The target is hydroxymethylglutaryl-CoA reductase from Chloroflexota, possibly a single domain of it: MITVPPFLLKRLYVKGSLRNNEQGFQFQLKNTLGSGYGNELLPLTLDGKELPKENSYFISDGEEIPFTAVSKERPFTLGMNKTLTVLFKGMTLSEGPHKIGMSFIAEGLGKLSFEVTDLVSSD

The starting binder is a nanobody: EVQLLESGGGLVQPGGSLRLSCAASGFTVINYLMSWVRQAPGKGPEWVSGIAAGSGDTYYADSVKGRFTISRDNSKNTLYLQMNSLRAEDTAVYYCAKIALFYDDEGGNYRGQGTLVTVSS

Structure prediction before any mutation:
């Protein structure tokens, strides 16, 4: 069985990118690991609590795409060295550190997950 | 068709060295996270080392840091693992793995049949 450790998956997360915006909060991912497509995104977690999938989006080429629209027919993609924004609508973050969890399904690997703790950026 | 063929395993005494090779075909190694995974008798698989697509940044499990070195030769489409200061607990079947974190058109995630490394007096 092939496996990918969470400490390696954490490298997808752009440290310092967590911030509030007019719609809620956002953070960024950057693919520094390898090529691929995701065929299912699972609900985000915030400080251990699962967040509604229908409020989660990623921004690709200026277009907001809901997590619920990701499928084998329309996969989640993140090109090598490309940066992508993940947006959660309807909630802003309090001051201080927050633990963000992200999970997705990769064919042949099953469920892959990572968690990071980041501070909310004022920039 | 994706193929990975590991070689270079064998019997070696504690403190010795081995160099494993993994010849790849059906895809280009520089485009993927390439890894070594090992499985000791009676145990589950253990991720050993990885080399990132493009940049070639290398990563290691704590159990092998300072002793093992992962590398690749892109012109030969081949992955290597240099293993130094071998210990009995390094005894395992070693697998080369192509990791596609997401689904792709080049055969997805794959590992070879493995090569046996035995570290014993």
């Amino acid at each position: 069985m092939i496996t990918v450790p969470p400490f390696l998956l954490k490298r997808l997360y752009v440290k310092g990118s967590l911030r509030n915006n007019e719609q809620g909060f956002q953070f960024q991912l950057k693919n520094t690991l390898g090529s691929g497509y995701g065929n299912e995104l699972l609900p985000l977690t915030l400080d251990g609590k699962e967040l509604p999938k229908e409020n989660s989006y990623f921004i690709s080429d200026g277009e907001e795409i809901p997590f619920t629209a990701v499928s084998k027919e329309r996969p989640f993609t993140l090109g090598m060295n490309k940066t992508l924004t993940v947006l959660f609508k309807g909630m802003t973050l309090s001051e201080g550190p927050h633990k963000i969890g992200m999970s997705f399904i990769a064919e042949g690997l099953g469920k892959l997950s990572f968690e990071v703790t980041d501070l909310v950026s004022s920039d | 068709e994706v193929q990975l063929l590991e070689s270079g395993g064998g019997l070696v005494q504690p403190g010795g060295s081995l160099r494993l090779s993994c010849a790849a075909s059906g895809f280009t190694v520089i485009n993927y996270l390439m890894s070594w995974v090992r499985q000791a008798p009676g145990k589950g698989p253990e991720w050993v080392s990885g080399i990132a697509a493009g940049s070639g940044d290398t990563y290691y499990a704590d159990s092998v840091k300072g002793r093992f070195t992962i590398s690749r030769d892109n012109s030969k489409n081949t992955l290597y693992l240099q293993m130094n200061s071998l210990r009995a607990e390094d005894t395992a079947v070693y697998y080369c793995a192509k990791i596609a974190l997401f689904y792709d058109d080049e055969g997805g995630n794959y590992r070879g049949q493995g090569t046996l490394v035995t570290v014993s007096s």

The site includes the target's N-terminal tail, a helix bearing F7, L8 and R11, and a loop from T32 to N39. Initially, the nanobody's framework meets the tail and helix, while its three variable loops, the CDRs, all reach the target loop. Numbering is sequential along each chain. All structures and binding effects here are computed rather than measured, and may be mistaken.

## Round 1: E106K

Problem: The starting nanobody is the parent sequence until a variant outperforms it. What does reversing a CDR3 charge with E106K do?

Solution: Predicted affinity is about the same, so E106 stays. Neither glutamate nor lysine holds a steady contact with the target, which probably explains the indifference to charge. A backbone hydrogen bond to target S35 and packing on target L9 disappear elsewhere without evident cost.

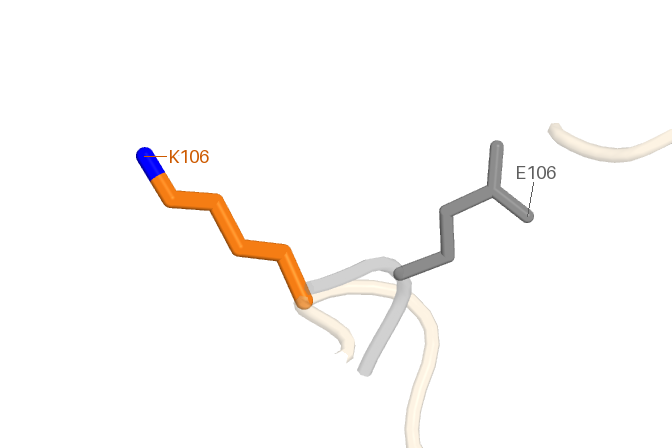
E106K is shown with the old side chain gray and the new one orange; target residues, blue in close-ups, are too distant to appear. These views use one predicted model apiece and draw its polar contacts as dashes; the text follows the consensus of the predictions, so the two can differ.

## Round 2: F102Y

Problem: F102Y adds a hydroxyl to a CDR3 ring. Does it matter?

Solution: Predicted affinity hardly moves, and F102 is retained. Phenylalanine lies against target G36, Y37, F76 and F104, with a backbone bond to Y37. Tyrosine instead packs and bonds at target G36, while binder A52 gains contact with target L33. The new interactions may offset the lost ones.

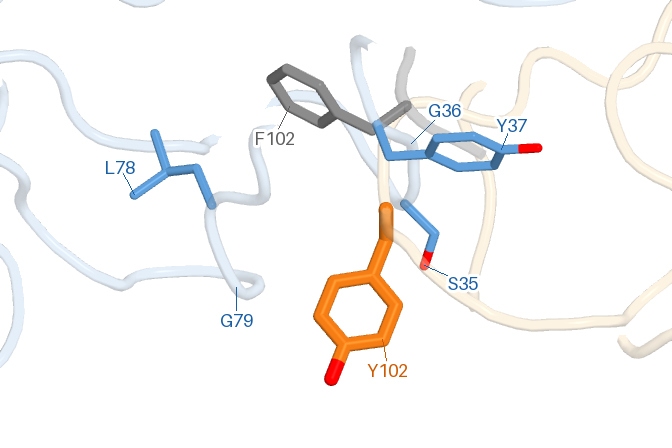
F102Y is shown near target S35, G36, Y37 and L78, with the old binder overlaid on the new pose.

## Round 3: L101G and N109T

Problem: In CDR3, L101G removes a side chain and N109T introduces a branched one. What follows?

Solution: Predicted affinity is lower, and both edits are dropped. In the parent sequence, L101 touches target V4, L9 and L33, while N109 meets target L109 and hydrogen-bonds to the target E107 backbone. The variant cannot be placed reliably. Lost hydrophobic packing is a plausible cause, but either edit could be responsible.

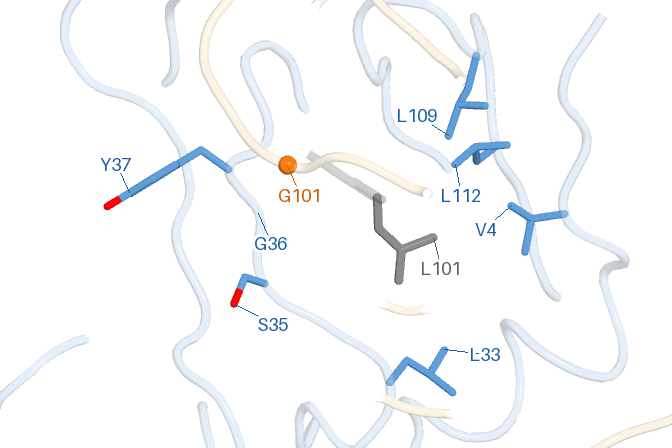
L101G is overlaid on the earlier pose, near target V4, L33, S35 and Y37.

## Round 4: Y103G and D104Y

Problem: Together, Y103G and D104Y move a tyrosine one step along CDR3 and remove a negative charge. How does the design fare?

Solution: Predicted affinity is far higher, making this the parent sequence. Both old residues only graze the target. The new Y104 rests against target Y37 and G38 and forms a backbone bond with Y37, as binder F102 gives up its own. Glycine's flexibility may let the ring settle there, though this round cannot separate the edits.

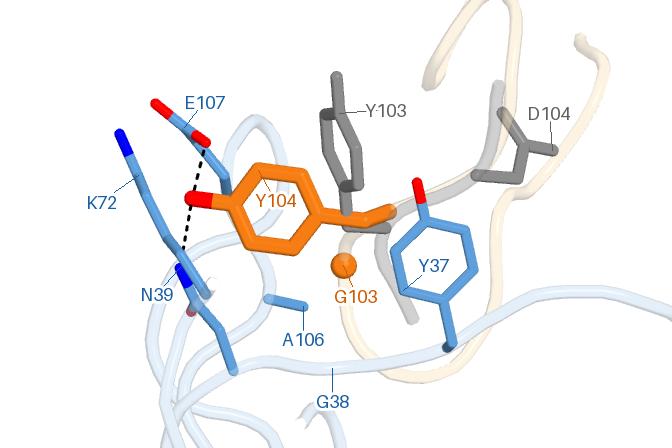
Y103G and D104Y appear beside target Y37, G38, N39, A106 and E107.

## Round 5: L101S

Problem: What happens when L101S puts a small polar residue in CDR3?

Solution: The variant has far lower predicted affinity and is discarded. Leucine now contacts target L12 and L33, and its backbone bonds to target S35 and Y37. Serine yields no dependable pose, probably because it is too small and polar to fill this hydrophobic space.

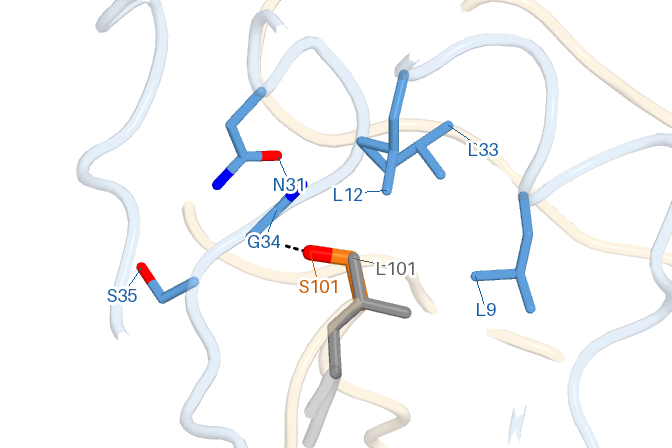
L101S is shown among target L9, L12, N31, L33, G34 and S35.

## Round 6: G103D

Problem: G103D replaces the recently introduced glycine with aspartate. What is the effect?

Solution: Predicted affinity is far lower, so glycine stays. Where glycine only brushes the target, aspartate packs against target Y37 and bonds to its backbone. Binder F102 also regains its bond there, but binder L101 and Y104 lose their backbone bonds to the target loop. The local gain seems to pull its neighbours out of alignment.

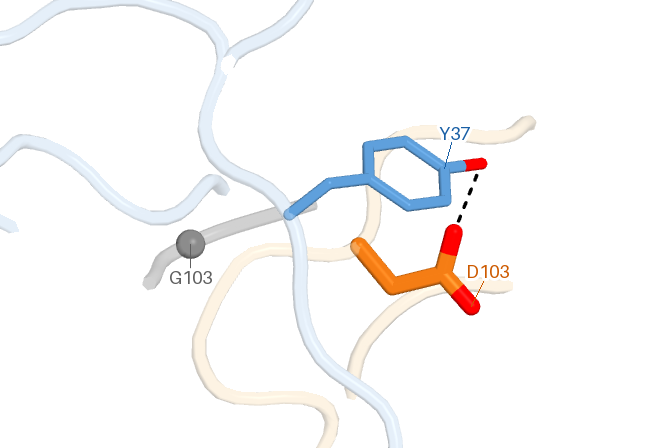
G103D is shown beside target Y37, with the old binder overlaid on the new pose.

## Round 7: A97V and D105I

Problem: How does CDR3 respond to two more hydrophobic side chains, from A97V and D105I?

Solution: The pair lowers predicted affinity and is not kept. Position 97 still touches target I2, and position 105 still touches target Y37, so the extra hydrocarbon finds no new partner. Binder Y104 loses its backbone bond to target Y37 and binder R111 leaves target I2, which may explain the decline.

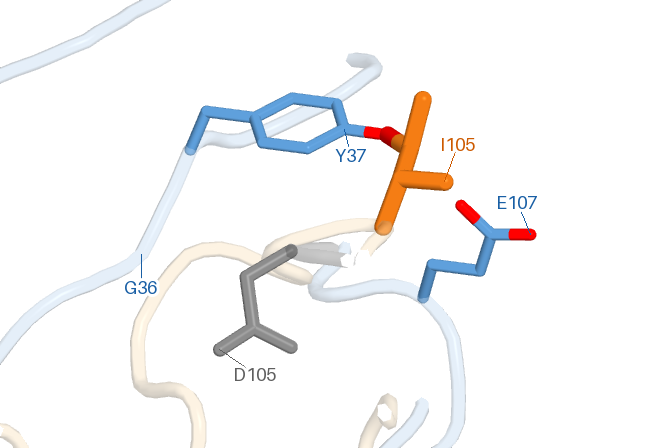
D105I appears with target G36, Y37 and E107.

## Round 8: A100G

Problem: A100G removes one methyl group from CDR3. What does that do?

Solution: Predicted affinity is higher, and G100 joins the parent sequence. Both residues merely skim the target near S35. Binder L33 gains contact with target V4, while binder N109 loses its bond to target E107. These contacts do not clearly explain the gain, though added backbone freedom might.

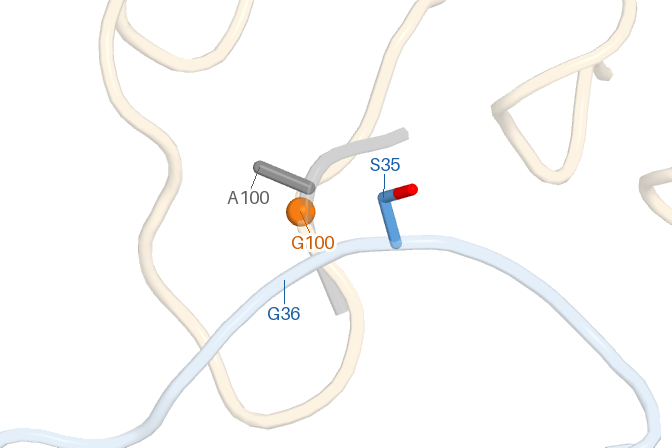
A100G is shown next to target S35 and G36.

## Round 9: Y32Q and G54Y

Problem: Y32Q takes a ring out of CDR1, and G54Y adds one to CDR2. What is the net result?

Solution: The result is higher predicted affinity, and both edits carry forward. Q32 hydrogen-bonds to target S35, where tyrosine only packed. Y54 reaches target M80, whereas glycine had no stable partner. An amide suits serine and a ring suits methionine, so either edit or both may contribute.

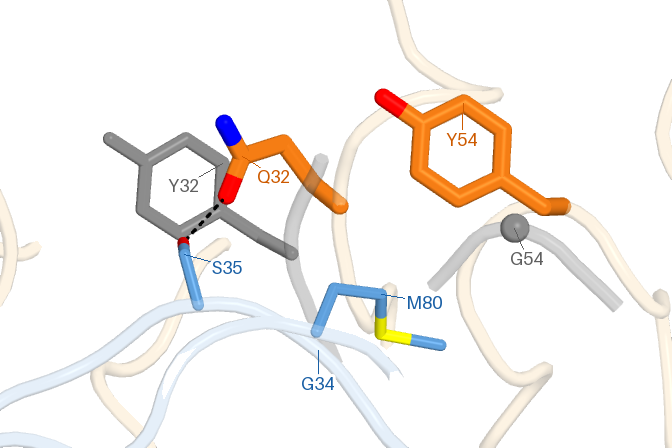
Y32Q and G54Y are shown with target G34, S35 and M80.

## Round 10: L101H and F102M

Problem: What comes of changing adjacent CDR3 residues with L101H and F102M?

Solution: Predicted affinity falls far lower, leaving the parent sequence unchanged. Binder L101 and F102 cover a hydrophobic patch including target L9, L12, L33, F76, L78 and F104, and the variant has no trustworthy placement. Histidine may be too polar, or methionine a poor substitute for a flat ring.

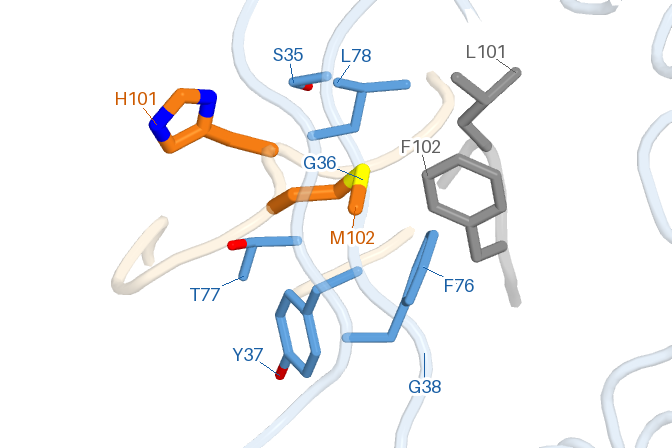
L101H and F102M are overlaid on the earlier pose, near target G36, Y37, F76 and L78.

## Round 11: Y59D and D105N

Problem: Y59D adds a negative charge to CDR2, while D105N removes one from CDR3. How does the exchange turn out?

Solution: With far lower predicted affinity, it is rejected. In the parent sequence, Y59 lies across target L8, R11 and L33, and D105 hydrogen-bonds to target S35. The variant's pose is uncertain. Aspartate could in principle pair with arginine, but probably cannot replace a ring against two leucines. D105N may also contribute.

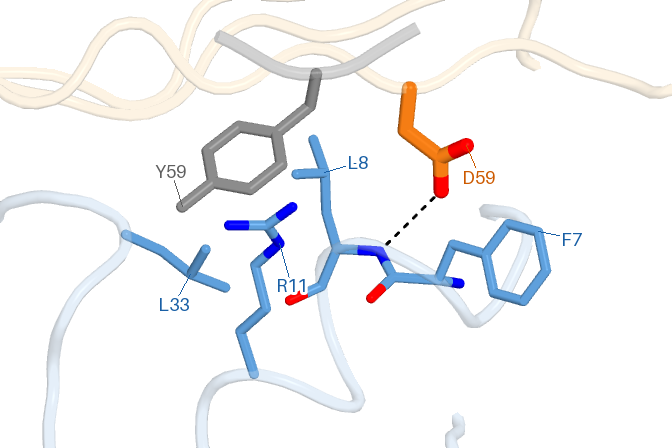
Y59D appears beside target F7, L8, R11 and L33.

## Round 12: G103S and Y104K

Problem: What do a hydroxyl and a positive charge, from G103S and Y104K, do in CDR3?

Solution: They leave predicted affinity far lower, and neither is kept. Y104 packs against target Y37, N39 and A106 and bonds to the backbones of target Y37 and E107, whereas lysine makes only glancing contact. Serine gains a backbone bond to target Y37 that glycine lacks. As in round 6, moving that bond to position 103 accompanies a loss, suggesting a less favorable loop arrangement.

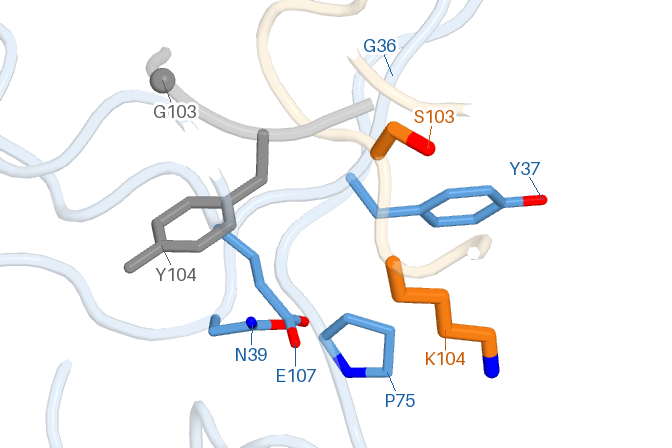
G103S and Y104K are shown near target Y37, N39, P75 and E107, with the old binder overlaid on the new pose.

## Round 13: A52V and L101W

Problem: A52V in CDR2 and L101W in CDR3 both add bulk. Which way does the prediction go?

Solution: Predicted affinity is far lower, so the smaller residues remain. Position 52 touches target L33 either way. Tryptophan reaches target N31 and L78 and bonds to the target G34 backbone, but lacks leucine's contact with target L9 and backbone bond to target S35. The nanobody shifts, suggesting that one or both side chains are too large.

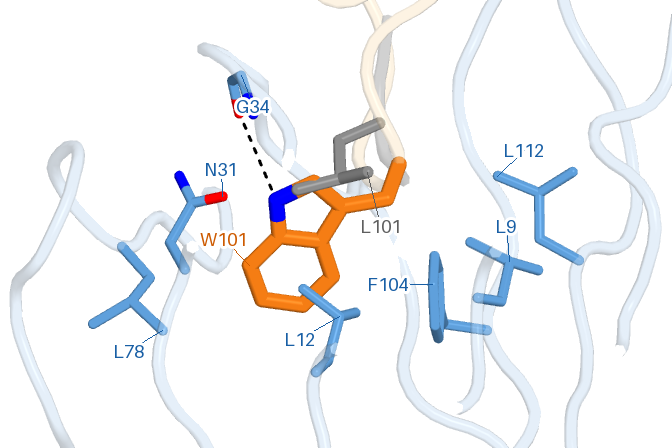
L101W is shown among target L9, L12, N31, G34 and L78.

## Round 14: Y110L

Problem: Does Y110L, at the end of CDR3, make a difference?

Solution: It gives lower predicted affinity, and tyrosine stays. Y110 only grazes target M1, and leucine has no lasting contact. The effect may be indirect, since binder Y104 loses its bond to target E107 and binder N109 leaves target M1.

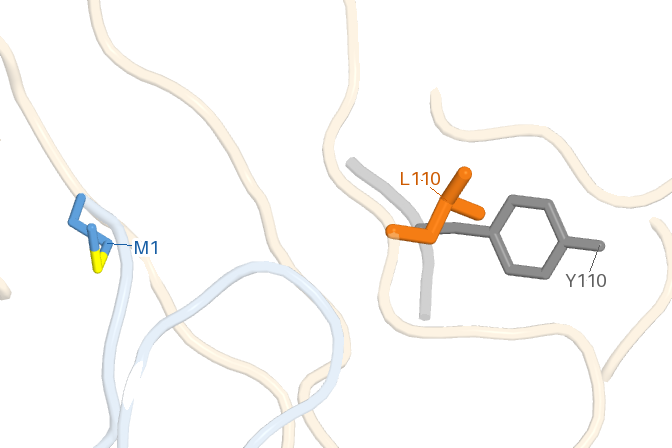
Y110L appears near target M1.

## Round 15: G103D

Problem: The parent sequence has changed since round 6. How does G103D in CDR3 fare now?

Solution: Predicted affinity is again far lower, and the edit is dropped. Glycine lightly touches target Y37, A106, L109 and L112, while the aspartate variant finds no reliable pose. The loop may need glycine's flexibility, or these largely nonpolar surroundings may disfavor a charge.

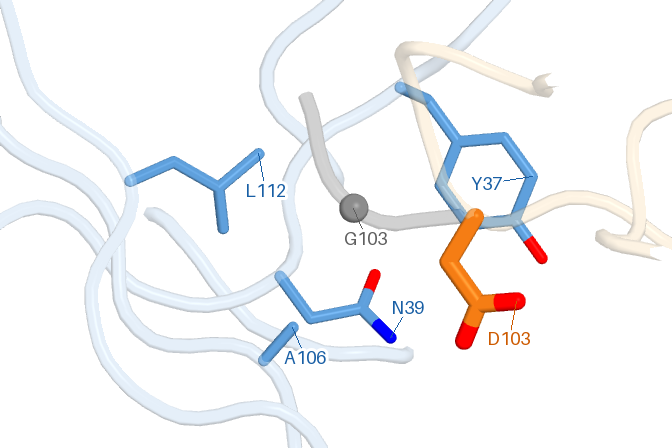
G103D is overlaid on the earlier pose, near target Y37, N39, A106 and L112.

## Round 16: Y104T

Problem: Y104T exchanges a CDR3 tyrosine for a smaller hydroxyl-bearing residue. What results?

Solution: Threonine gives far lower predicted affinity and is not adopted. It preserves the backbone bond and packing with target Y37, but loses target N39, A106 and the bond to E107. Tyrosine's reach therefore appears to matter even when the backbone pairing survives.

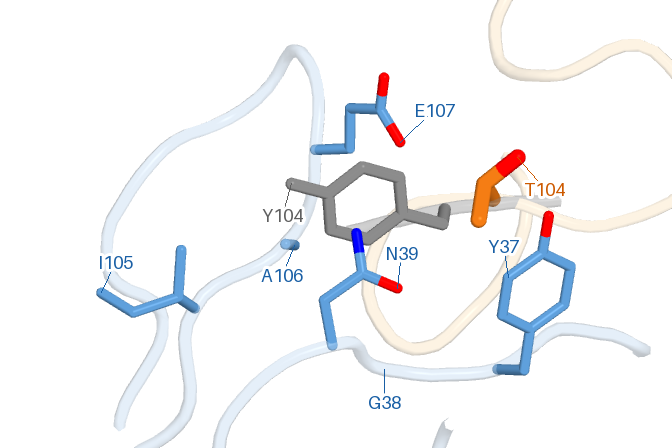
Y104T is shown with target Y37, N39, A106 and E107.

## What the target wants

The best design overall comes from round 9. It carries Y32Q, G54Y, A100G, Y103G and D104Y, has a confidently modelled interface, and shows far higher predicted affinity than the start.

Its sequence is: EVQLLESGGGLVQPGGSLRLSCAASGFTVINQLMSWVRQAPGKGPEWVSGIAAYSGDTYYADSVKGRFTISRDNSKNTLYLQMNSLRAEDTAVYYCAKIGLFGYDEGGNYRGQGTLVTVSS

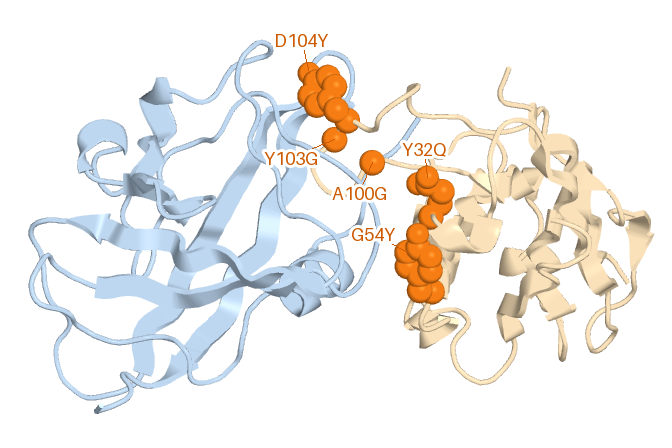
The final complex shows the target in pale blue and the binder in pale orange, with side chains changed from the start as orange spheres.

The predictions favor a CDR3 that covers the hydrophobic patch around target L12 while pairing its backbone with target S35 and Y37. On the binder, that means leucine at 101, an aromatic ring at 102, glycines at 100 and 103, and tyrosine at 104. Binder W47 and Y59 lay rings against the target helix, and binder A53 bonds to the target L33 backbone, although W47 and A53 are never varied. Polar Q32 and aromatic Y54 are favored as a pair, facing target S35 and M80.

The predictions argue against a small polar residue at binder 101, aspartate at 103, and removing the ring at 104 or 110. Paired edits that enlarge 101, put an acid at 59, or make 97 and 105 more hydrophobic are also disfavored. An added contact seems worth little if it disrupts the fit of binder L101 and Y104.